User: A lone histidine on a loop stands out in a mostly helical site on this monooxygenase from Acetobacteraceae. I have an antibody Fv designed against it.

Target sequence: MADGPVVIFVDFANHDFSAERTEALKPMAEEIGRAPGFLWKIWTEDRQAGRAGGVYLFSSRALAETYVEAHRLRLAKRGVHEMVAEYRSINATLSAINHAPVGQLPSGQ

Starting design: VH: EVQLQQSGAELVKPGASVKLSCTASGFTRADPYVHWVKQRPEQGLEWIGRINSNDGYTKYDPKFQGKATITADTSSNSAYLQLSSLTSEDTAVYYCSRRRGSKDGYYWGQGTLVTVSA VL: DIQMTQSPSSLSASLGGKVTITCKASQDVEGLLAWYQHKPGKGPRLLIHYADLLGPGIPSRFSGSGSGRDYSFSISNLEPEDIATYYCLQSYGSRTFGGGTKLEIK

Co-folded model of the target and the binder:
């Protein structure tokens, strides 16, 4: 089973969009950046729907799944009980045409 | 109402294959994983593997690679466990299991008894 | 492969008493550890997930603790319905159950 790079979409309920919340989350952002297989994350918000989450790139599906379970724990400890995670593989050929930051990924997971 | 309904008991011969089913109702796509667990008589529980029912991605315990094949059919909200090259060691109750959401615990089917007998 | 060593393999205790069961993992499982109750003829029932969080509808007389490689599970105020086999399950890797603890109440 080939285990190439994967994009994940994470989504959960969130009702605090203050600058104070962003500041409080900086240590978590640093911790996330050290996860095995982590390459980058775009932090996402939907104030109208009361949702937060992220779009991530991981070097493999297996490493992304390990991260997702650890992140469910982090969120459960903070009272977040419904975290949605979806996985997508990448069309590297098309993404390269648009210069997406997925073209040169680390090997050796 | 949340339910996992498993297929009925199987009596099969050594060397044959069997395919067990697990049909879900009342679940969301928030946690799409369906797990399969084996319990041999008078023995403990063994995790066989899982499938993400949204995209078909599977993971198996190494002991079951080559023995077990897990599939899913989203149109029928069903997951399947196929066991190949059956031996007496495959005689067990097989459970499927799934969460509805992260605040809910895992729900379990009623179990399917597979008996491998010459 | 992560090994889970569950102790003891069996217990006998009195109604109203307290028991404690332990699981030790062969490596750090980062709190991704659950405790299940299993009775004959029924599917396992989740009691504790994430090491110390009660499952839905689970009475507070069940509790869990631990981190890293070492985890504990306790039942206080034992009731006749607690006669069952109990399992830990790590979910850090390929999910591994402990060997189980059969609880009898005298």
């Amino acid at each position: 089973m080939a285990d190439g790079p994967v994009v994940i979409f994470v989504d959960f309920a969130n009702h605090d969009f203050s600058a104070e919340r962003t500041e409080a989350l900086k240590p978590m952002a640093e911790e996330i950046g050290r996860a095995p297989g982590f390459l980058w994350k775009i932090w996402t918000e939907d104030r109208q729907a009361g949702r937060a989450g992220g779009v991530y790139l991981f070097s493999s599906r297996a490493l992304a799944e390990t991260y997702v379970e650890a992140h469910r724990l982090r969120l459960a400890k903070r009272g977040v009980h419904e975290m949605v995670a979806e996985y997508r593989s990448i069309n590297a050929t098309l993404s390269a045409i648009n210069h997406a930051p997925v073209g040169q990924l680390p090997s050796g997971q | 109402e949340v339910q996992l309904q498993q297929s009925g008991a199987e009596l099969v011969k050594p060397g044959a294959s069997v395919k067990l089913s697990c049909t879900a109702s009342g679940f969301t796509r928030a946690d799409p994983y369906v797990h399969w667990v084996k319990q041999r008589p008078e023995q403990g529980l063994e995790w066989i593997g899982r499938i993400n029912s949204n995209d078909g991605y599977t993971k198996y315990d190494p002991k079951f690679q080559g023995k077990a094949t897990i599939t899913a059919d989203t149109s029928s909200n069903s997951a399947y466990l196929q066991l190949s090259s059956l031996t007496s060691e495959d005689t067990a109750v097989y459970y499927c299991s799934r969460r509805r959401g992260s605040k809910d615990g895992y729900y379990w089917g009623q179990g399917t008894l597979v008996t491998v007998s010459a | 492969d992560i090994q889970m060593t569950q102790s003891p393999s069996s217990l006998s205790a009195s109604l109203g008493g307290k028991v404690t069961i332990t699981c030790k993992a062969s490596q750090d499982v980062e709190g991704l550890l659950a405790w299940y109750q299993h009775k004959p003829g029924k599917g396992p029932r989740l009691l504790i997930h994430y090491a110390d969080l009660l499952g839905p509808g689970i009475p507070s007389r069940f509790s869990g603790s631990g981190s890293g490689r070492d985890y504990s599970f306790s039942i206080s105020n034992l009731e006749p319905e607690d006669i069952a086999t109990y399992y830990c399950l790590q979910s850090y890797g390929s999910r591994t159950f402990g060997g189980g603890t059969k609880l009898e109440i005298k």

How should I read the effects of mutating it?

Model: Every structure and effect here comes from a computed prediction of the interface, and none is confirmed by experiment. Each variant is compared with the baseline, the best design so far. Binder residues carry VH or VL, target residues have no chain label, and numbering is sequential along each chain.

User: What does VH G101→L + VH K103→Y do?

Model: The pair is predicted to be beneficial and becomes the baseline. In CDR-H3, VH G101 only grazes the target's H81 and E82, whereas leucine packs against E82. VH Y103 keeps the lysine's contact with H81 and adds A76. Salt bridges form from VH R29 to E82 and VH D31 to R72, and VH Y33 hydrogen-bonds to R61, although VH S102 loses hydrogen bonds to the backbone of H81 and E82. Fuller packing may help, but neither mutation can be credited alone.

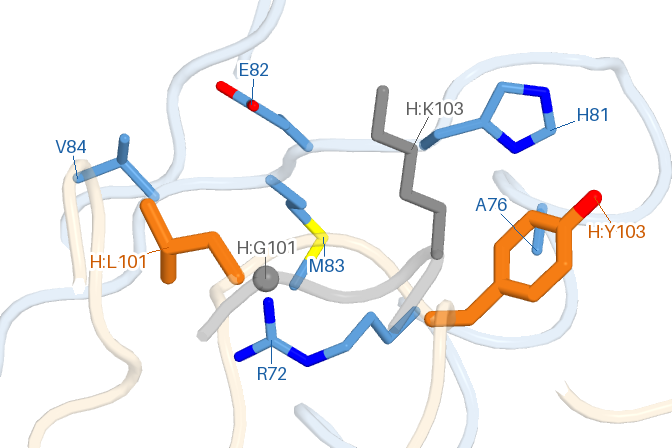
VH G101→L + VH K103→Y near R72, A76, H81 and E82, with old side chains gray, new ones orange and target residues blue. Throughout, dashed lines are the polar contacts of just the one model drawn; a bond that most other predictions lack is treated as absent in the text.

User: What about VH G105→S in the same loop?

Model: This variant is predicted to bind more weakly. Neither residue makes a steady target contact. Elsewhere, VH R99 settles against R72, while VH Y103 comes away from A76 and H81. The effect seems indirect, perhaps through a shift in the loop.

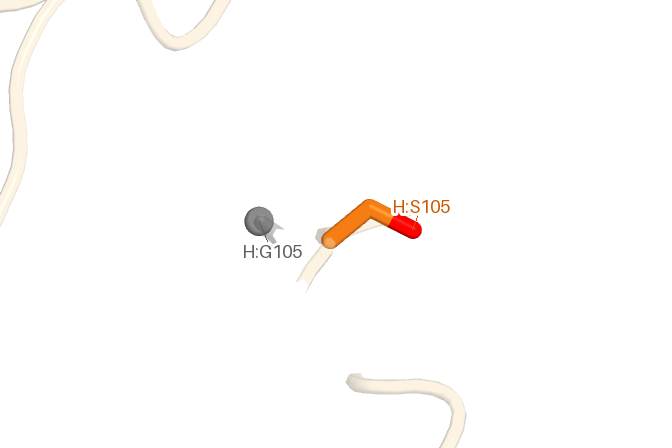
VH G105→S, with no target residue close enough to be drawn.

User: How does VL Y50→L fare?

Model: It is predicted to be deleterious, so tyrosine stays. This CDR-L2 ring rests on L73 and A76, a nonpolar patch on a target helix. With leucine, the model finds no reliable pose. Hydrophobicity alone may be insufficient without the ring's broad surface.

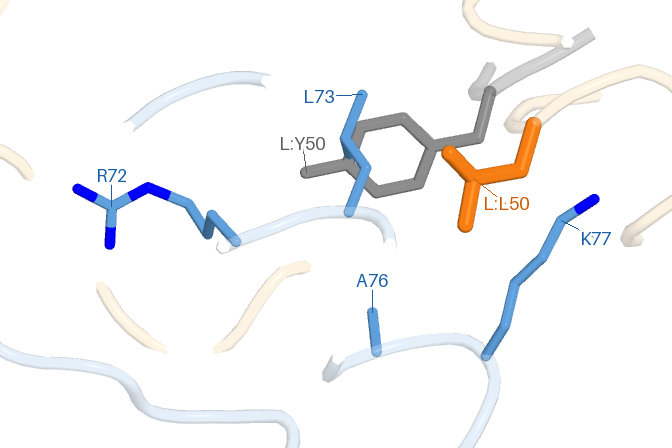
VL Y50→L beside target residues R72, L73, A76 and K77.

User: And VH R29→Y?

Model: Predicted binding is much weaker. The CDR-H1 arginine forms a salt bridge with E82, which a neutral tyrosine cannot reproduce. Losing that pairing is a plausible cause, though the variant's placement is too uncertain to describe new contacts.

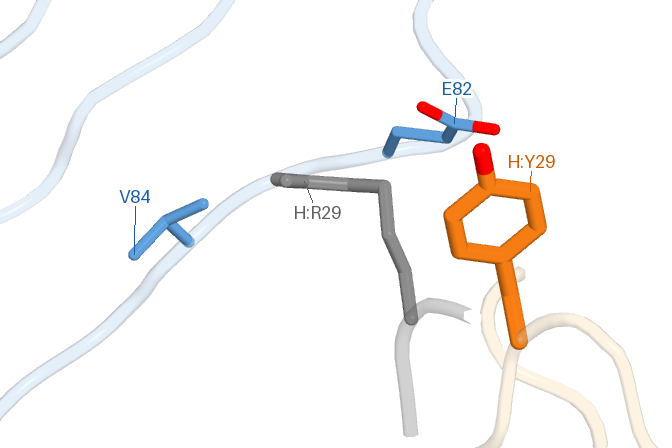
VH R29→Y near target residues E82 and V84.

User: What happens with VL Y50→N?

Model: The mutation is predicted to be strongly deleterious. Tyrosine's packing on L73 and A76 gives way to an uncertain pose. Asparagine is small and polar, so it probably covers that patch even less well than leucine, which fits its larger penalty.

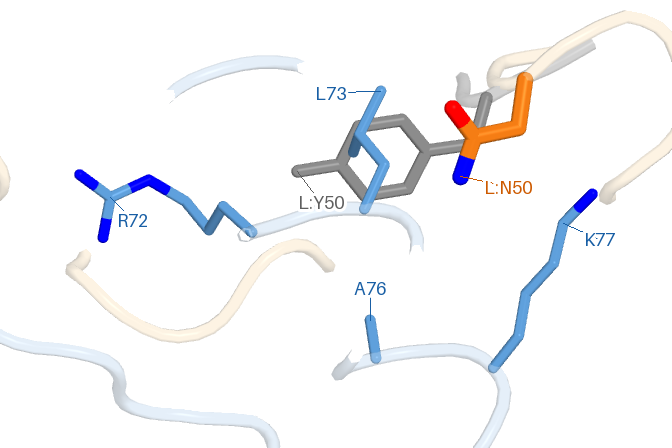
VL Y50→N beside target residues R72, L73, A76 and K77.

User: What is the effect of VH R50→I?

Model: The variant is predicted to bind far more weakly. This CDR-H2 arginine makes a salt bridge with E65, and no dependable arrangement emerges with isoleucine. A short hydrocarbon side chain presumably lacks both the reach and the charge to partner that glutamate.

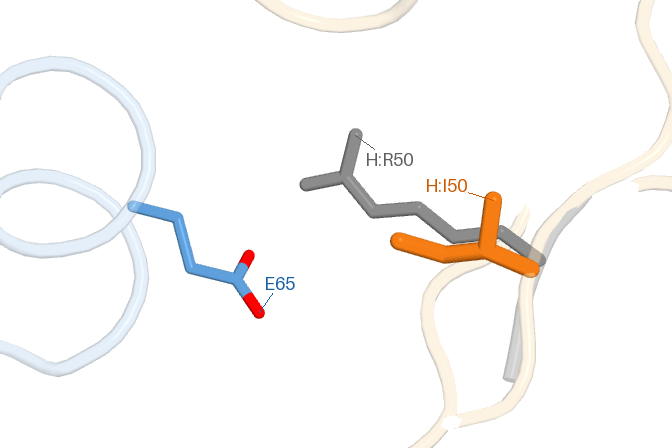
VH R50→I with target residue E65.

User: And VL E30→L?

Model: It is predicted to bind much more tightly, and the mutation joins the baseline. Both glutamate and leucine merely brush A70 and L73 from CDR-L1. The gains appear in neighbouring CDR-L2, where VL Y50 makes a backbone hydrogen bond to K77 and VL L53 packs against that lysine. Removing the charge may let VL settle better against the helix, but leucine's own contacts do not explain the effect.

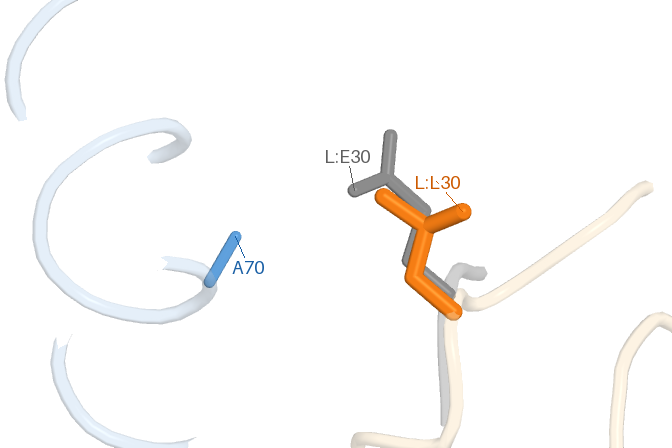
VL E30→L near target residue A70.

User: What comes of VH R29→I + VL G31→Y?

Model: Together they are predicted to be strongly deleterious. In the baseline, VH R29 both packs against E82 and pairs with its charge, while VL G31 skims L73. The variant cannot be placed with confidence. The lost salt bridge could matter, as could added bulk in CDR-L1, and their shares cannot be separated.

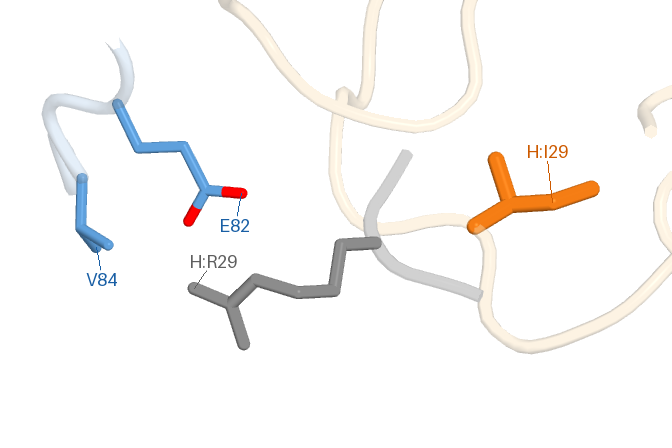
VH R29→I near target residues E82 and V84.

User: How about VL D52→F?

Model: Much weaker binding is predicted. The CDR-L2 aspartate forms a salt bridge with K77, whereas phenylalanine yields no trustworthy pose. Although the nonpolar patch is nearby, this position seems to need a partner for the lysine's charge.

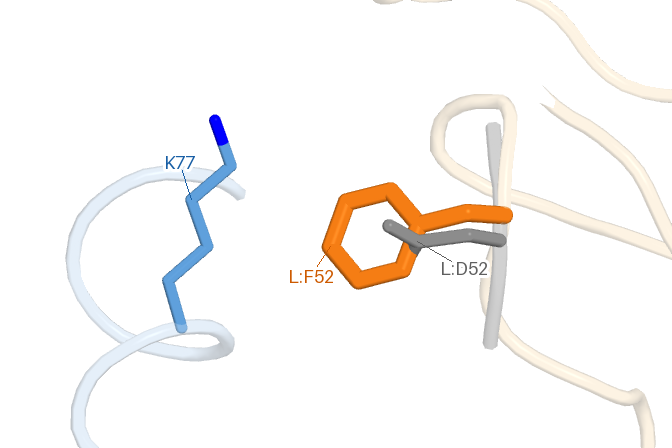
VL D52→F with target residue K77.

User: What does VL Y50→D + VL Y92→D do?

Model: This variant is predicted to bind far more weakly. VL D50 keeps L73 and gains a salt bridge with R72, but loses A76 and the backbone hydrogen bond to K77. In CDR-L3, VL D92 trades packing on T66 for a hydrogen bond. VL D52 and VL L53 both let go of K77, and VH D31 comes near the similarly charged E69. The new polar contacts apparently fail to repay those costs.

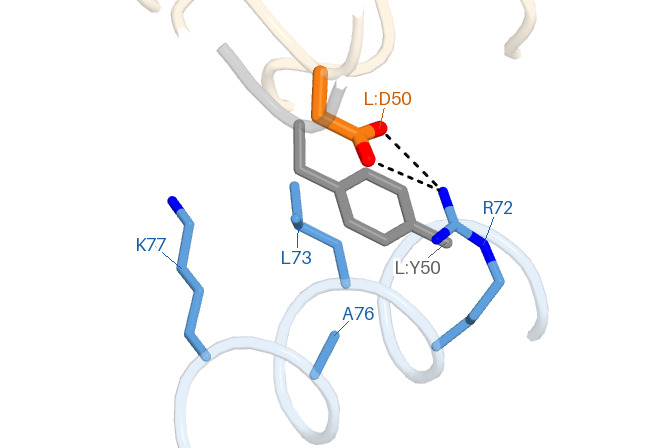
VL Y50→D beside target residues R72, L73, A76 and K77.

User: And VH D31→Y?

Model: A strongly deleterious effect is predicted. The CDR-H1 aspartate pairs with R72 in a salt bridge, and with tyrosine the pose is unresolved. A compact acid probably suits this spot, especially since R72 also lies near the positive VH R99.

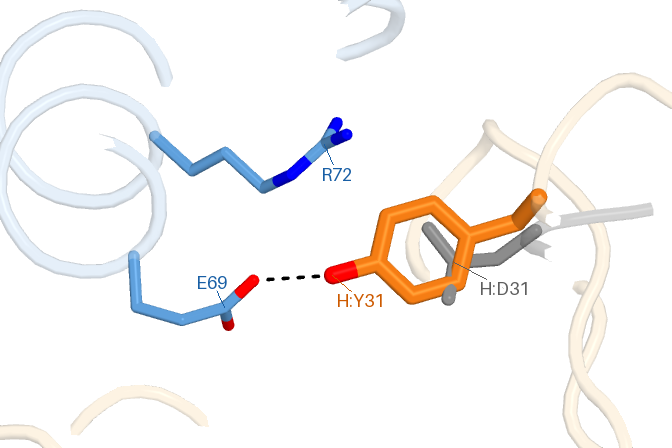
VH D31→Y near target residues E69 and R72.

User: How does VH S102→G + VL Y50→H compare?

Model: It is predicted to bind much more weakly than the baseline. VH S102 packs against E82, while glycine instead makes a backbone-to-backbone hydrogen bond with H81. VL H50 retains L73 but loses A76 and the bond to K77. Packing of VH L101 on E82 and VL L53 on K77 also disappears. Both chains lose contacts, so either mutation could be responsible.

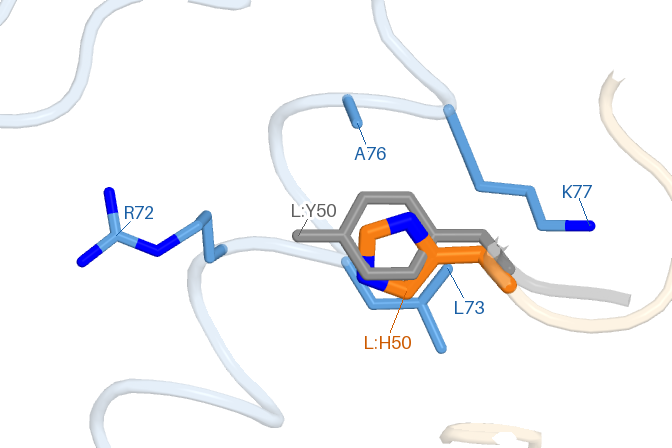
VL Y50→H beside target residues R72, L73, A76 and K77.

User: What about VH R99→L + VL D52→E?

Model: The combination is predicted to be strongly deleterious. In CDR-H3, leucine still packs on R72 and removes the arginine's like-charge encounter with it, but gives up a salt bridge to E69, which VL R95 picks up. VL E52 keeps its charge yet loses K77, hinting that length matters. VL Y50 also loses A76 and its bond to K77, and VH R29 stops packing on E82. Neither mutation's cost is isolated.

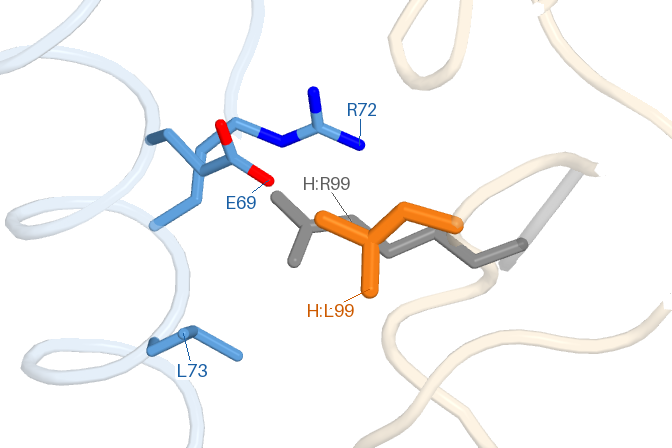
VH R99→L near target residues E69, R72 and L73.

User: What happens with VH G105→L?

Model: This variant is predicted to bind more tightly and becomes the baseline. Like glycine, leucine has no steady target contact. However, VH S102 gains hydrogen bonds with H81, including one between backbones, and VL L53 reaches A76, while VH R29 loses its packing on E82. Since serine here is predicted to be deleterious, simply replacing glycine is not enough. Leucine's nonpolar bulk may favor a better loop position.

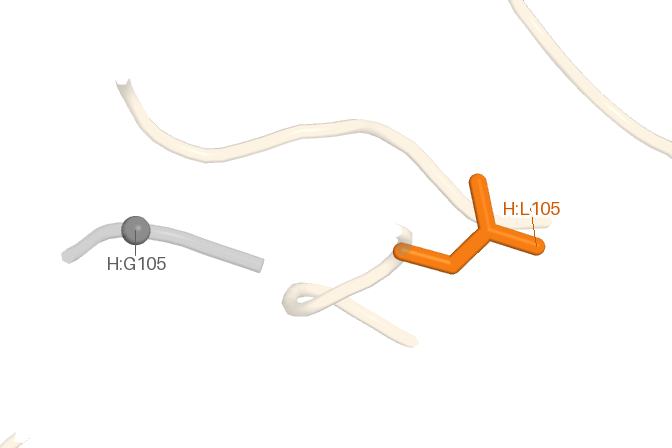
VH G105→L, with no target residue close enough to be drawn.

User: And VH D55→Q?

Model: It is predicted to be deleterious. The CDR-H2 aspartate's salt bridge with R61 is replaced by a hydrogen bond to the backbone of Y87, and VH Y103 gains packing on H81. The charge pair appears to be worth more than these additions.

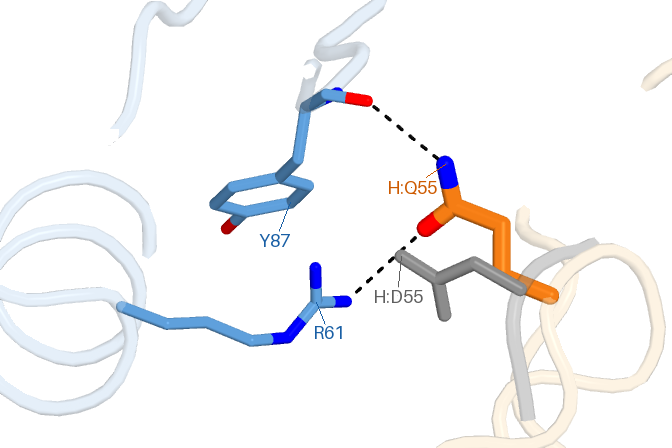
VH D55→Q near target residues R61 and Y87.

User: What does VH Y57→L + VL Y50→F do?

Model: Far weaker binding is predicted. In CDR-H2, VH Y57 lies against R61 and E65, while leucine reaches only R61. VL F50 preserves packing on R72, L73 and A76, but the backbone hydrogen bond to K77 goes. So do the salt bridges from VH D31 to R72 and VL R95 to E69, along with VH Y33's packing on E65. The disruption is widespread and cannot be assigned to either mutation alone.

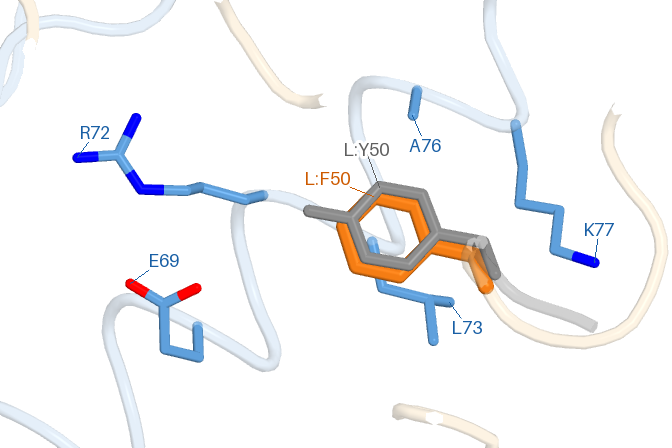
VL Y50→F beside target residues E69, R72, L73, A76 and K77.

User: Which design comes out best overall?

Model: It carries VH G101→L + VH K103→Y + VH G105→L + VL E30→L. It is predicted to bind much more tightly than the start, with moderate confidence in the modelled interface.

Final design: VH: EVQLQQSGAELVKPGASVKLSCTASGFTRADPYVHWVKQRPEQGLEWIGRINSNDGYTKYDPKFQGKATITADTSSNSAYLQLSSLTSEDTAVYYCSRRRLSYDLYYWGQGTLVTVSA VL: DIQMTQSPSSLSASLGGKVTITCKASQDVLGLLAWYQHKPGKGPRLLIHYADLLGPGIPSRFSGSGSGRDYSFSISNLEPEDIATYYCLQSYGSRTFGGGTKLEIK

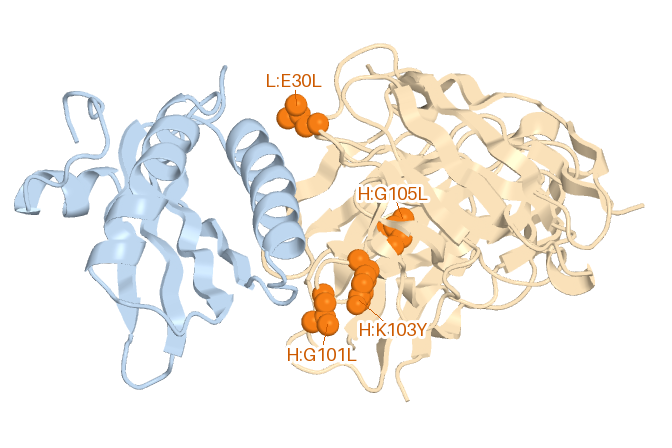
The final complex, with the target pale blue, the binder pale orange and side chains that differ from the start as orange spheres.

User: So what does this target want from a binder?

Model: The predictions favor matched charges along its helical surface: aspartates at VH 55, VH 31 and VL 52 for R61, R72 and K77, and arginine at VH 50 for E65. VH R99 and VL R95 partner E69. Arginine is also favored at VH 29, although its bridge to E82 is not among the final contacts.

Around those charges, they favor broad packing. VL Y50 covers L73 and A76, VH Y33 and VH Y57 meet R61 and E65, and VL Y92 rests on T66, with VL L32 and VL L53 adding nonpolar contact. At the histidine's loop, VH L101 packs against E82 and VH S102 hydrogen-bonds to H81. Leucines at VL 30 and VH 105 seem to help indirectly.

The predictions disfavor trading salt bridges for neutral side chains, shrinking VL Y50, or placing serine at VH 105. They favor keeping the charged and aromatic core while adding nonpolar side chains at its margins.